Scientist: How does an antibody grip a surface where exposed nonpolar side chains sit among charges and open loop backbone? The site is on PolX, a DNA polymerase/3'-5' exonuclease from Verrucomicrobiota.

The target sequence is MMEKNDIASVLDEIATFMELTGENPFKIRAYSAGARILENMTEDLGEVIASGKLADIPGLGEALVDKITTLRRDGVLPFHQKLKASIPAGLLEVMQIPGSARRRSARSGRSSPSRISRN

The starting Fv is VH: QVQLVESGPEMRKPGESLKISCKTSGYSSDDHWIAWVRQLPGKGLQWMGIIDADDGNIRYHPSVQGHVTMSTDSSLTTAYLQWSSLKASDTGIYYCARPEPGIRSGGFLDSWGQGTLVTVSS VL: DIQLTQSPDSLAVSLGERATINCKSSQSLLWRLSQKNYLAWYQHKSGQPPKLLFFWASTRASGVSDRFSGSGSGTDFTLTIDNLQAEDVALYYCQHLSLDYANFGQGTKLEIK

Predicted complex (target, then binder):
């Protein structure tokens, strides 16, 4: 079973792939926000899923809940794998050099991420 | 083929409530974002906000935040725009619109309803 | 807050000639990771809903005549209509998208001279 912080990293990676491919900015925002919700959660994710309370958390809708649950259970998400396959391999390697450019830019001593001028 | 059909024209007085609707059909994707765009008399187009009909995520333009409410029904086929207290300055044409699902239009609005005329006067 | 300013506010162009409409953004619309400008153009004819012409500044939407072209990057964008036809009489708007919201330009009225 995939751990909470690893699931959050997958949601961030999905948001990055969506940004790279020119996706709807509001959809990109939803995945990034979902990752932050998981990272800040103090409850045990397995217990929250088992109790059916994950969907009660503001910012997590039915689609994200389903994806988080699938990642927890299976350790892999077909949506994520399909999206990753659509990205040229050389570009994936550049993004994976210690901290993706998006995550590196957001975390290298800056306060919060700036989405509009993001690198 | 995607279709957006809006509710009919409305006439109201200032201070009254109103809920207008946008029914969607003919799409095959599970991505379902609906935007509202208005045109006030003698003015250009104004983007009001967008709602994810699937997950309920909402973004309002600051100029209308707190004045209008966007919602969807549980079937995810109808979006709503609602006022609890209309002003005369709300008179205008209200369009619903949606982006093509996925990355096909980058979140820009390629399908539009026919518009709902809202008239608010004493 | 990103503001879009169109120029001119109105123009009249003879049939068969070229119309040029400019849109200037107060901030760059270029998303560096994707290398896409989140800028669109719309046509709005009287009695009809708006119609998407271009997205990502220069990508033609479905059903848009090849007489139209979109260009520009960063803060300066242009919609060009070649061989102007009577059916091109309309209001034209640019629009940005960001993670937070969108704005339209104030619009440009195109008429036949």
């Amino acid at each position: 079973m995939m751990e909470k912080n690893d699931i959050a990293s997958v949601l961030d990676e999905i948001a990055t792939f969506m940004e790279l491919t020119g996706e709807n900015p509001f959809k990109i925002r939803a995945y990034s926000a979902g990752a932050r919700i998981l990272e800040n959660m103090t409850e045990d994710l397995g217990e929250v899923i088992a109790s059916g309370k994950l969907a009660d958390i503001p910012g997590l809708g039915e689609a994200l809940v389903d994806k988080i649950t699938t990642l927890r259970r299976d350790g892999v998400l077909p949506f994520h794998q399909k999206l990753k396959a659509s990205i040229p391999a050389g570009l994936l390697e550049v993004m994976q050099i210690p901290g993706s450019a998006r995550r590196r830019s957001a975390r290298s001593g800056r306060s919060s991420p700036s989405r509009i001028s993001r690198n | 083929q995607v279709q957006l059909v809006e509710s009919g024209p409305e006439m109201r007085k200032p201070g009254e409530s109103l809920k207008i609707s946008c029914k969607t059909s003919g799409y095959s994707s599970d991505d379902h974002w609906i935007a509202w765009v208005r045109q006030l008399p003698g003015k250009g187009l104004q983007w009001m906000g967008i709602i994810d009909a699937d997950d309920g995520n909402i973004r309002y333009h600051p100029s209308v935040q707190g004045h209008v409410t966007m919602s969807t029904d549980s079937s995810l086929t109808t979006a709503y725009l609602q006022w609890s207290s209309l002003k005369a300055s709300d008179t205008g044409i209200y369009y619903c619109a949606r982006p093509e699902p996925g990355i096909r239009s980058g979140g820009f609005l390629d399908s539009w309803g026919q518009g709902t005329l809202v008239t608010v006067s004493s | 807050d990103i503001q879009l300013t169109q120029s001119p506010d109105s123009l009249a162009v003879s049939l068969g000639e070229r119309a040029t409409i400019n849109c200037k953004s107060s901030q760059s619309l270029l998303w560096r990771l994707s290398q896409k400008n989140y800028l669109a153009w719309y046509q709005h004819k009287s009695g009809q809903p708006p119609k998407l012409l271009f997205f990502w500044a220069s990508t033609r939407a479905s059903g848009v005549s090849d007489r139209f072209s979109g260009s520009g990057s960063g803060t300066d964008f242009t919609l060009t209509i070649d061989n102007l036809q009577a059916e091109d009489v309309a209001l034209y708007y640019c629009q940005h998208l960001s993670l937070d919201y969108a704005n339209f330009g104030q619009g440009t009225k195109l008429e036949i001279k």

Colleague: It has to cover the nonpolar patches while leaving polar groups a partner or access to water. All the structures and outcomes here are predicted, and none is measured. HC and LC mark the antibody's heavy and light chains, each numbered sequentially.

Scientist: What does HC Asp55→Leu/LC Leu99→Gln do?

Colleague: The calculation favors it, and it becomes the template, the design that mutants are built on and compared with. HC Asp55 hydrogen-bonded to the backbone of target Glu62 and Ala63. Leucine instead rests against target Lys27, Ala30, Tyr31 and Leu64, while HC Asp54 picks up a backbone bond to Ala63. LC Gln99 keeps target Pro25 and Arg29 but loses Ile28. Covering that largely nonpolar patch plausibly helps, though neither substitution is tested alone.

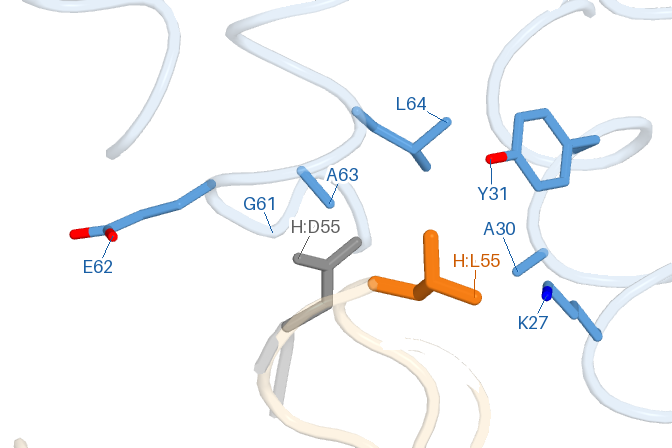
HC Asp55→Leu near target Ala30, Tyr31 and Leu64, with the old side chain gray, the new one orange and target residues blue. Each close-up shows one of several predicted models, with close polar atoms joined by dashes; the discussion ignores those that don't recur across predictions.

Scientist: And HC Gly106→Leu/LC Lys36→Thr?

Colleague: That mutant is strongly disfavored. Like the glycine, HC Leu106 only grazes the target's Gly22–Pro25 loop. Shortening LC Lys36 removes its contact with Gly22, and LC Trp56 lets go of that residue too, so the hold on the loop appears to loosen.

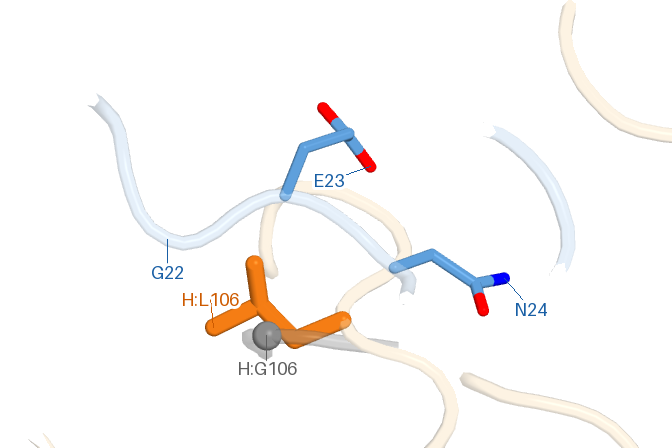
HC Gly106→Leu beside target Gly22, Glu23 and Asn24.

Scientist: How about HC Ile50→Lys/Ile103→Val?

Colleague: The calculation is indifferent, so the template stays. Lysine lies against target Phe26 as isoleucine did, presumably using its hydrocarbon stem. The shorter valine loses target Glu23 at no evident net cost.

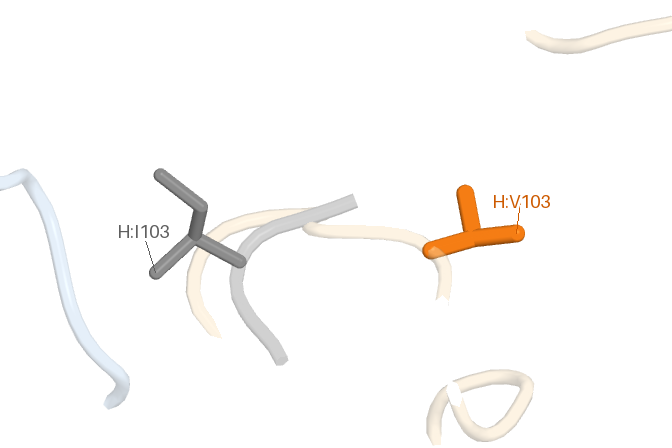
HC Ile103→Val, with the old binder overlaid on the new pose and no target residue near enough to draw.

Scientist: What happens with HC Gly107→Phe/LC Tyr38→Phe/LC Tyr101→Phe?

Colleague: It is disfavored. Without its hydroxyl, LC position 38 loses hydrogen bonds to the backbone of target Gly22 and Glu23, a likely cost. HC Phe107 adds contact with target Glu23 and Asn24, while LC position 101 still just brushes Phe26.

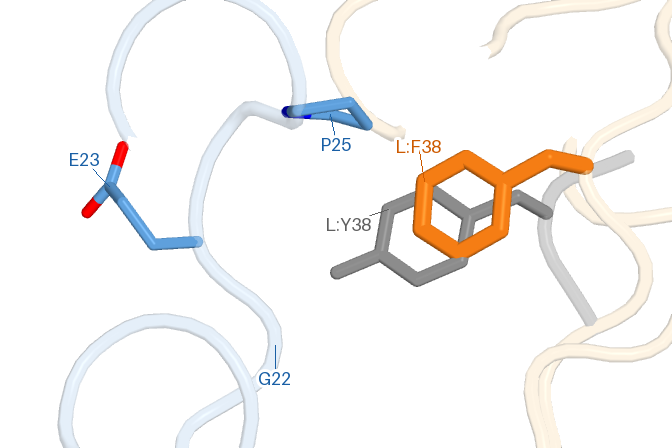
LC Tyr38→Phe with target Gly22, Glu23 and Pro25.

Scientist: Take HC Arg59→Trp/LC Tyr101→Trp.

Colleague: The calculation disfavors the pair. HC Trp59 keeps the contact with target Phe26 and removes a positive charge near target Arg29, while LC Trp101 remains peripheral. But the antibody shifts, separating HC Leu55 from target Leu64 and breaking the salt bridge from LC Asp100 to Arg29. The added bulk may be responsible.

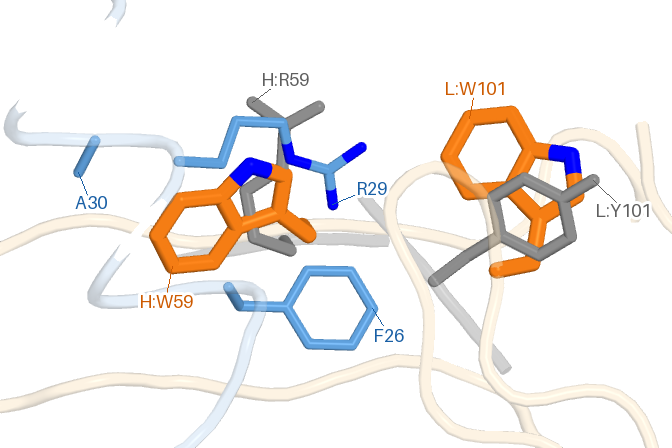
HC Arg59→Trp/LC Tyr101→Trp near target Phe26, Arg29 and Ala30, with the old binder overlaid on the new pose.

Scientist: What of HC Asp54→Gly/Gly107→Pro?

Colleague: This one is disfavored, and the contacts do not show why. Gly54 retains the backbone bonds to target Glu62 and Ala63, and Pro107 touches target Asn24 and Pro25 where glycine hardly reached. Altered loop flexibility is one possibility.

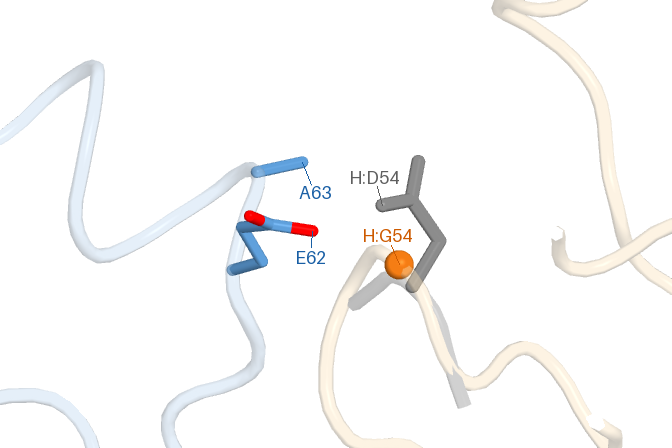
HC Asp54→Gly next to target Glu62 and Ala63.

Scientist: And HC Gly56→Arg/HC Gly106→Leu/LC Lys36→Phe?

Colleague: It is heavily disfavored by the calculation. HC Arg56 gains a hydrogen bond to the backbone of target Ala55, and LC Phe36 covers target Thr21 as well as Gly22. However, LC Leu97 leaves target Phe26, and HC Leu55 loses its backbone bond to Gly61. HC Leu106 again adds no contact. Both mutants containing it fare badly, but both also replace LC Lys36, so the blame is unresolved.

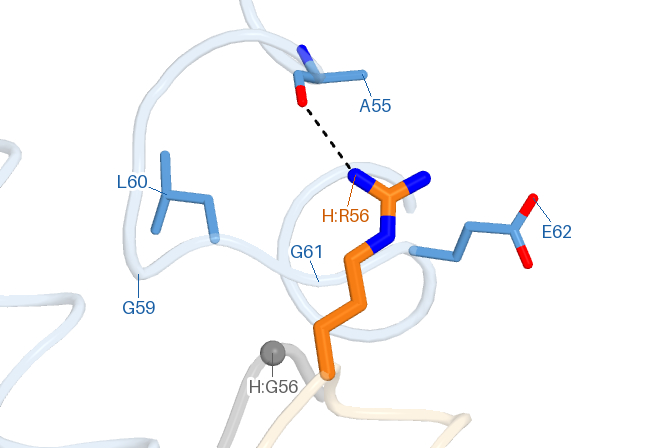
HC Gly56→Arg near target Ala55 and Gly59 through Glu62.

Scientist: Where does HC Asp54→Ser/LC Leu33→Arg/LC Ser98→Asn land?

Colleague: It is favored and becomes the template. LC Arg33 keeps leucine's contacts with target Glu19 and Leu20 and reaches on to hydrogen-bond with Thr16. A long stem with a positive tip seems suited to this partly nonpolar, partly acidic helix. HC Ser54 preserves the backbone bonds while removing a negative charge near target Glu62, and LC Asn98 stays marginal. Any of these may contribute, even as HC Leu55 gives up target Lys27 and Gly61.

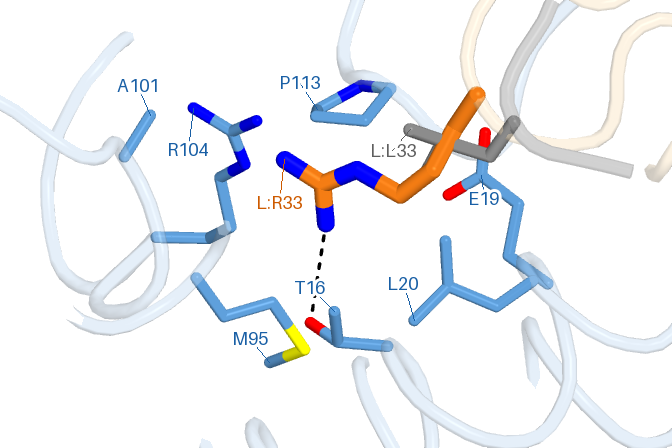
LC Leu33→Arg among target residues including Thr16, Glu19 and Leu20.

Scientist: What about HC Ser54→His/Gly102→Ala?

Colleague: The result is about even. Histidine keeps the same backbone bonds and adds side-chain contact with target Glu62 and Ala63. Ala102 loses glycine's faint touch on target Glu23, and HC Ile103 leaves Thr21 and Glu23. Gains and losses may cancel.

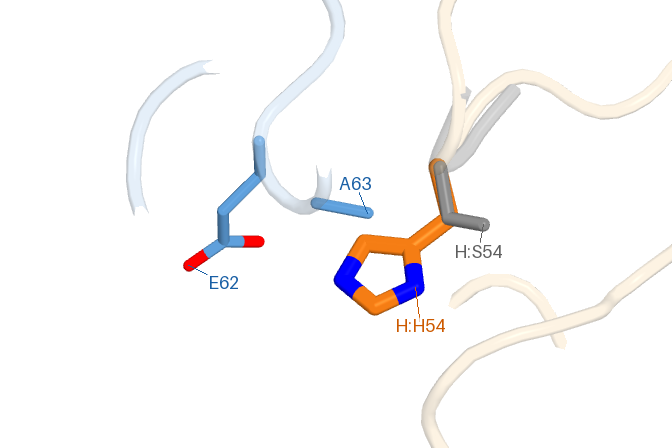
HC Ser54→His against target Glu62 and Ala63.

Scientist: And LC Arg33→Lys/Tyr101→Arg?

Colleague: The calculation has no real preference. Lysine gives up target Thr16 but still lies along Glu19 and Leu20, forming a salt bridge with Glu19. Either long, positive side chain seems to serve. Arg101, like tyrosine, only skims target Phe26.

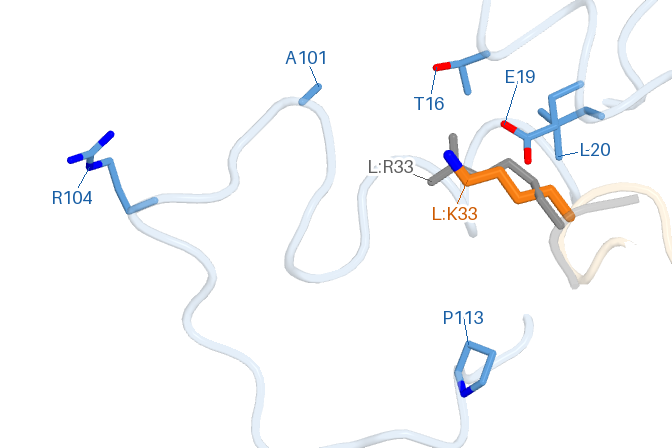
LC Arg33→Lys near target Thr16, Glu19 and Leu20.

Scientist: How does HC Gly107→Glu/LC Arg32→Ser fare?

Colleague: It is sharply disfavored. HC Glu107 meets target Asn24, and LC Ser32 loses arginine's fleeting contact with target Arg118. These small changes hardly explain the drop. An acid near target Glu23 might be unwelcome, but phenylalanine and proline at HC 107 also appear in disfavored mutants, so the loop may simply need glycine.

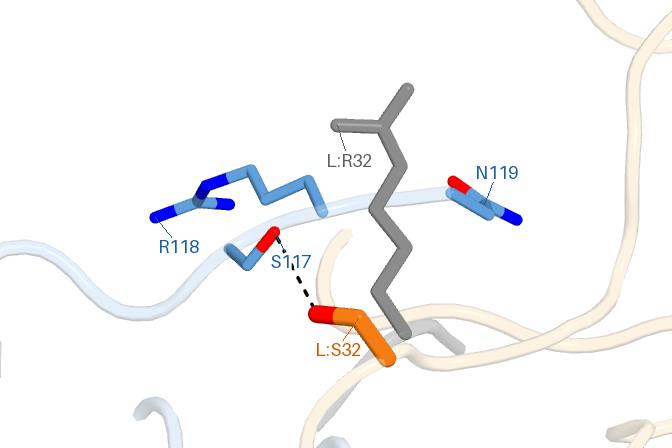
LC Arg32→Ser near target Ser117, Arg118 and Asn119.

Scientist: What comes of HC Trp33→Asp/HC Ser54→Gln/LC Trp31→Leu?

Colleague: It is neither favored nor disfavored. HC position 33 trades contact with target Phe26 and Lys27 for a hydrogen bond to Asn24, and LC position 31 loses target Glu19 and Pro25. HC Gln54 keeps the backbone bonds. The antibody settles differently, with HC Asn57 bonding to the backbone of Phe26, which may help offset the missing rings.

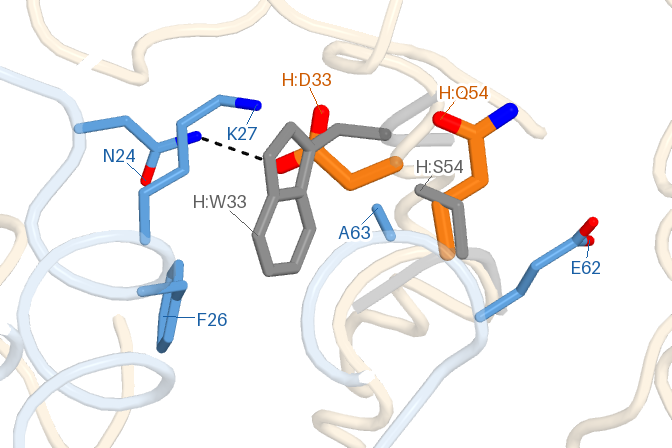
HC Ser54→Gln/Trp33→Asp with target Asn24, Phe26, Lys27, Glu62 and Ala63.

Scientist: Consider LC Arg32→Phe/Leu97→Phe.

Colleague: The calculation disfavors it by a wide margin. Phe97 touches target Pro25 and Phe26, as leucine did, and Phe32 makes no lasting contact. The larger ring at 97 may crowd the site, or Arg32 may support its own loop, since both mutants replacing it do poorly. The contacts cannot decide.

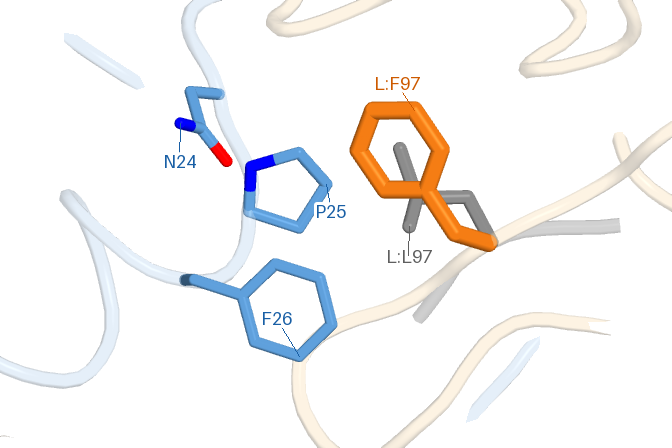
LC Leu97→Phe beside target Asn24, Pro25 and Phe26.

Scientist: And HC Arg104→Val/LC Leu97→Gln?

Colleague: This pair is favored and is carried forward. HC Arg104 had no stable partner, whereas valine settles on target Thr21 and Glu23, taking over from HC Ile103. HC Gly106 gains a backbone bond to target Gly22, and LC Gln97 maintains contact with Pro25 and Phe26. A better-seated HC loop is a reasonable inference, though the glutamine may contribute.

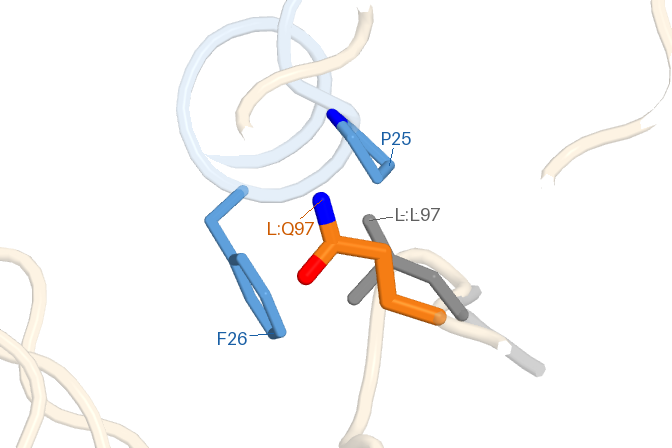
LC Leu97→Gln with target Pro25 and Phe26.

Scientist: Which design is best overall?

Colleague: That last mutant, which is strongly favored over the start and has a confidently predicted interface. It carries HC Asp54→Ser/Asp55→Leu/Arg104→Val and LC Leu33→Arg/Leu97→Gln/Ser98→Asn/Leu99→Gln.

Its sequence is VH: QVQLVESGPEMRKPGESLKISCKTSGYSSDDHWIAWVRQLPGKGLQWMGIIDASLGNIRYHPSVQGHVTMSTDSSLTTAYLQWSSLKASDTGIYYCARPEPGIVSGGFLDSWGQGTLVTVSS VL: DIQLTQSPDSLAVSLGERATINCKSSQSLLWRRSQKNYLAWYQHKSGQPPKLLFFWASTRASGVSDRFSGSGSGTDFTLTIDNLQAEDVALYYCQHQNQDYANFGQGTKLEIK

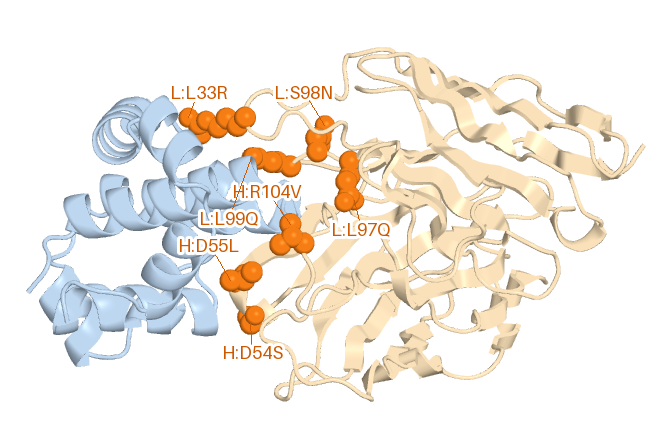
The final complex, with the target pale blue, the antibody pale orange and side chains differing from the start as orange spheres.

Scientist: So what does this target want from a binder?

Colleague: The predictions favor enclosing target Pro25 and Phe26, here with HC Trp33, Trp47 and Ile50 and LC Gln97 and Gln99, though not every ring is essential. They favor hydrogen bonds to the Gly22–Glu23 backbone from LC Tyr38, LC Trp56 and HC Gly106. Aliphatic side chains suit HC 55, over target Ala30, Tyr31 and Leu64, and HC 104, over Thr21. A long, positive side chain suits LC 33, beside target Glu19, while HC Asp31 and LC Asp100 pair with target Lys27 and Arg29. HC 54 bonds through its backbone and accepts several polar side chains.

The predictions argue against replacing HC Gly106, HC Gly107, LC Arg32 or LC Lys36, removing the LC Tyr38 hydroxyl, or adding bulky rings around target Phe26. Because the substitutions come in groups, each preference remains an inference.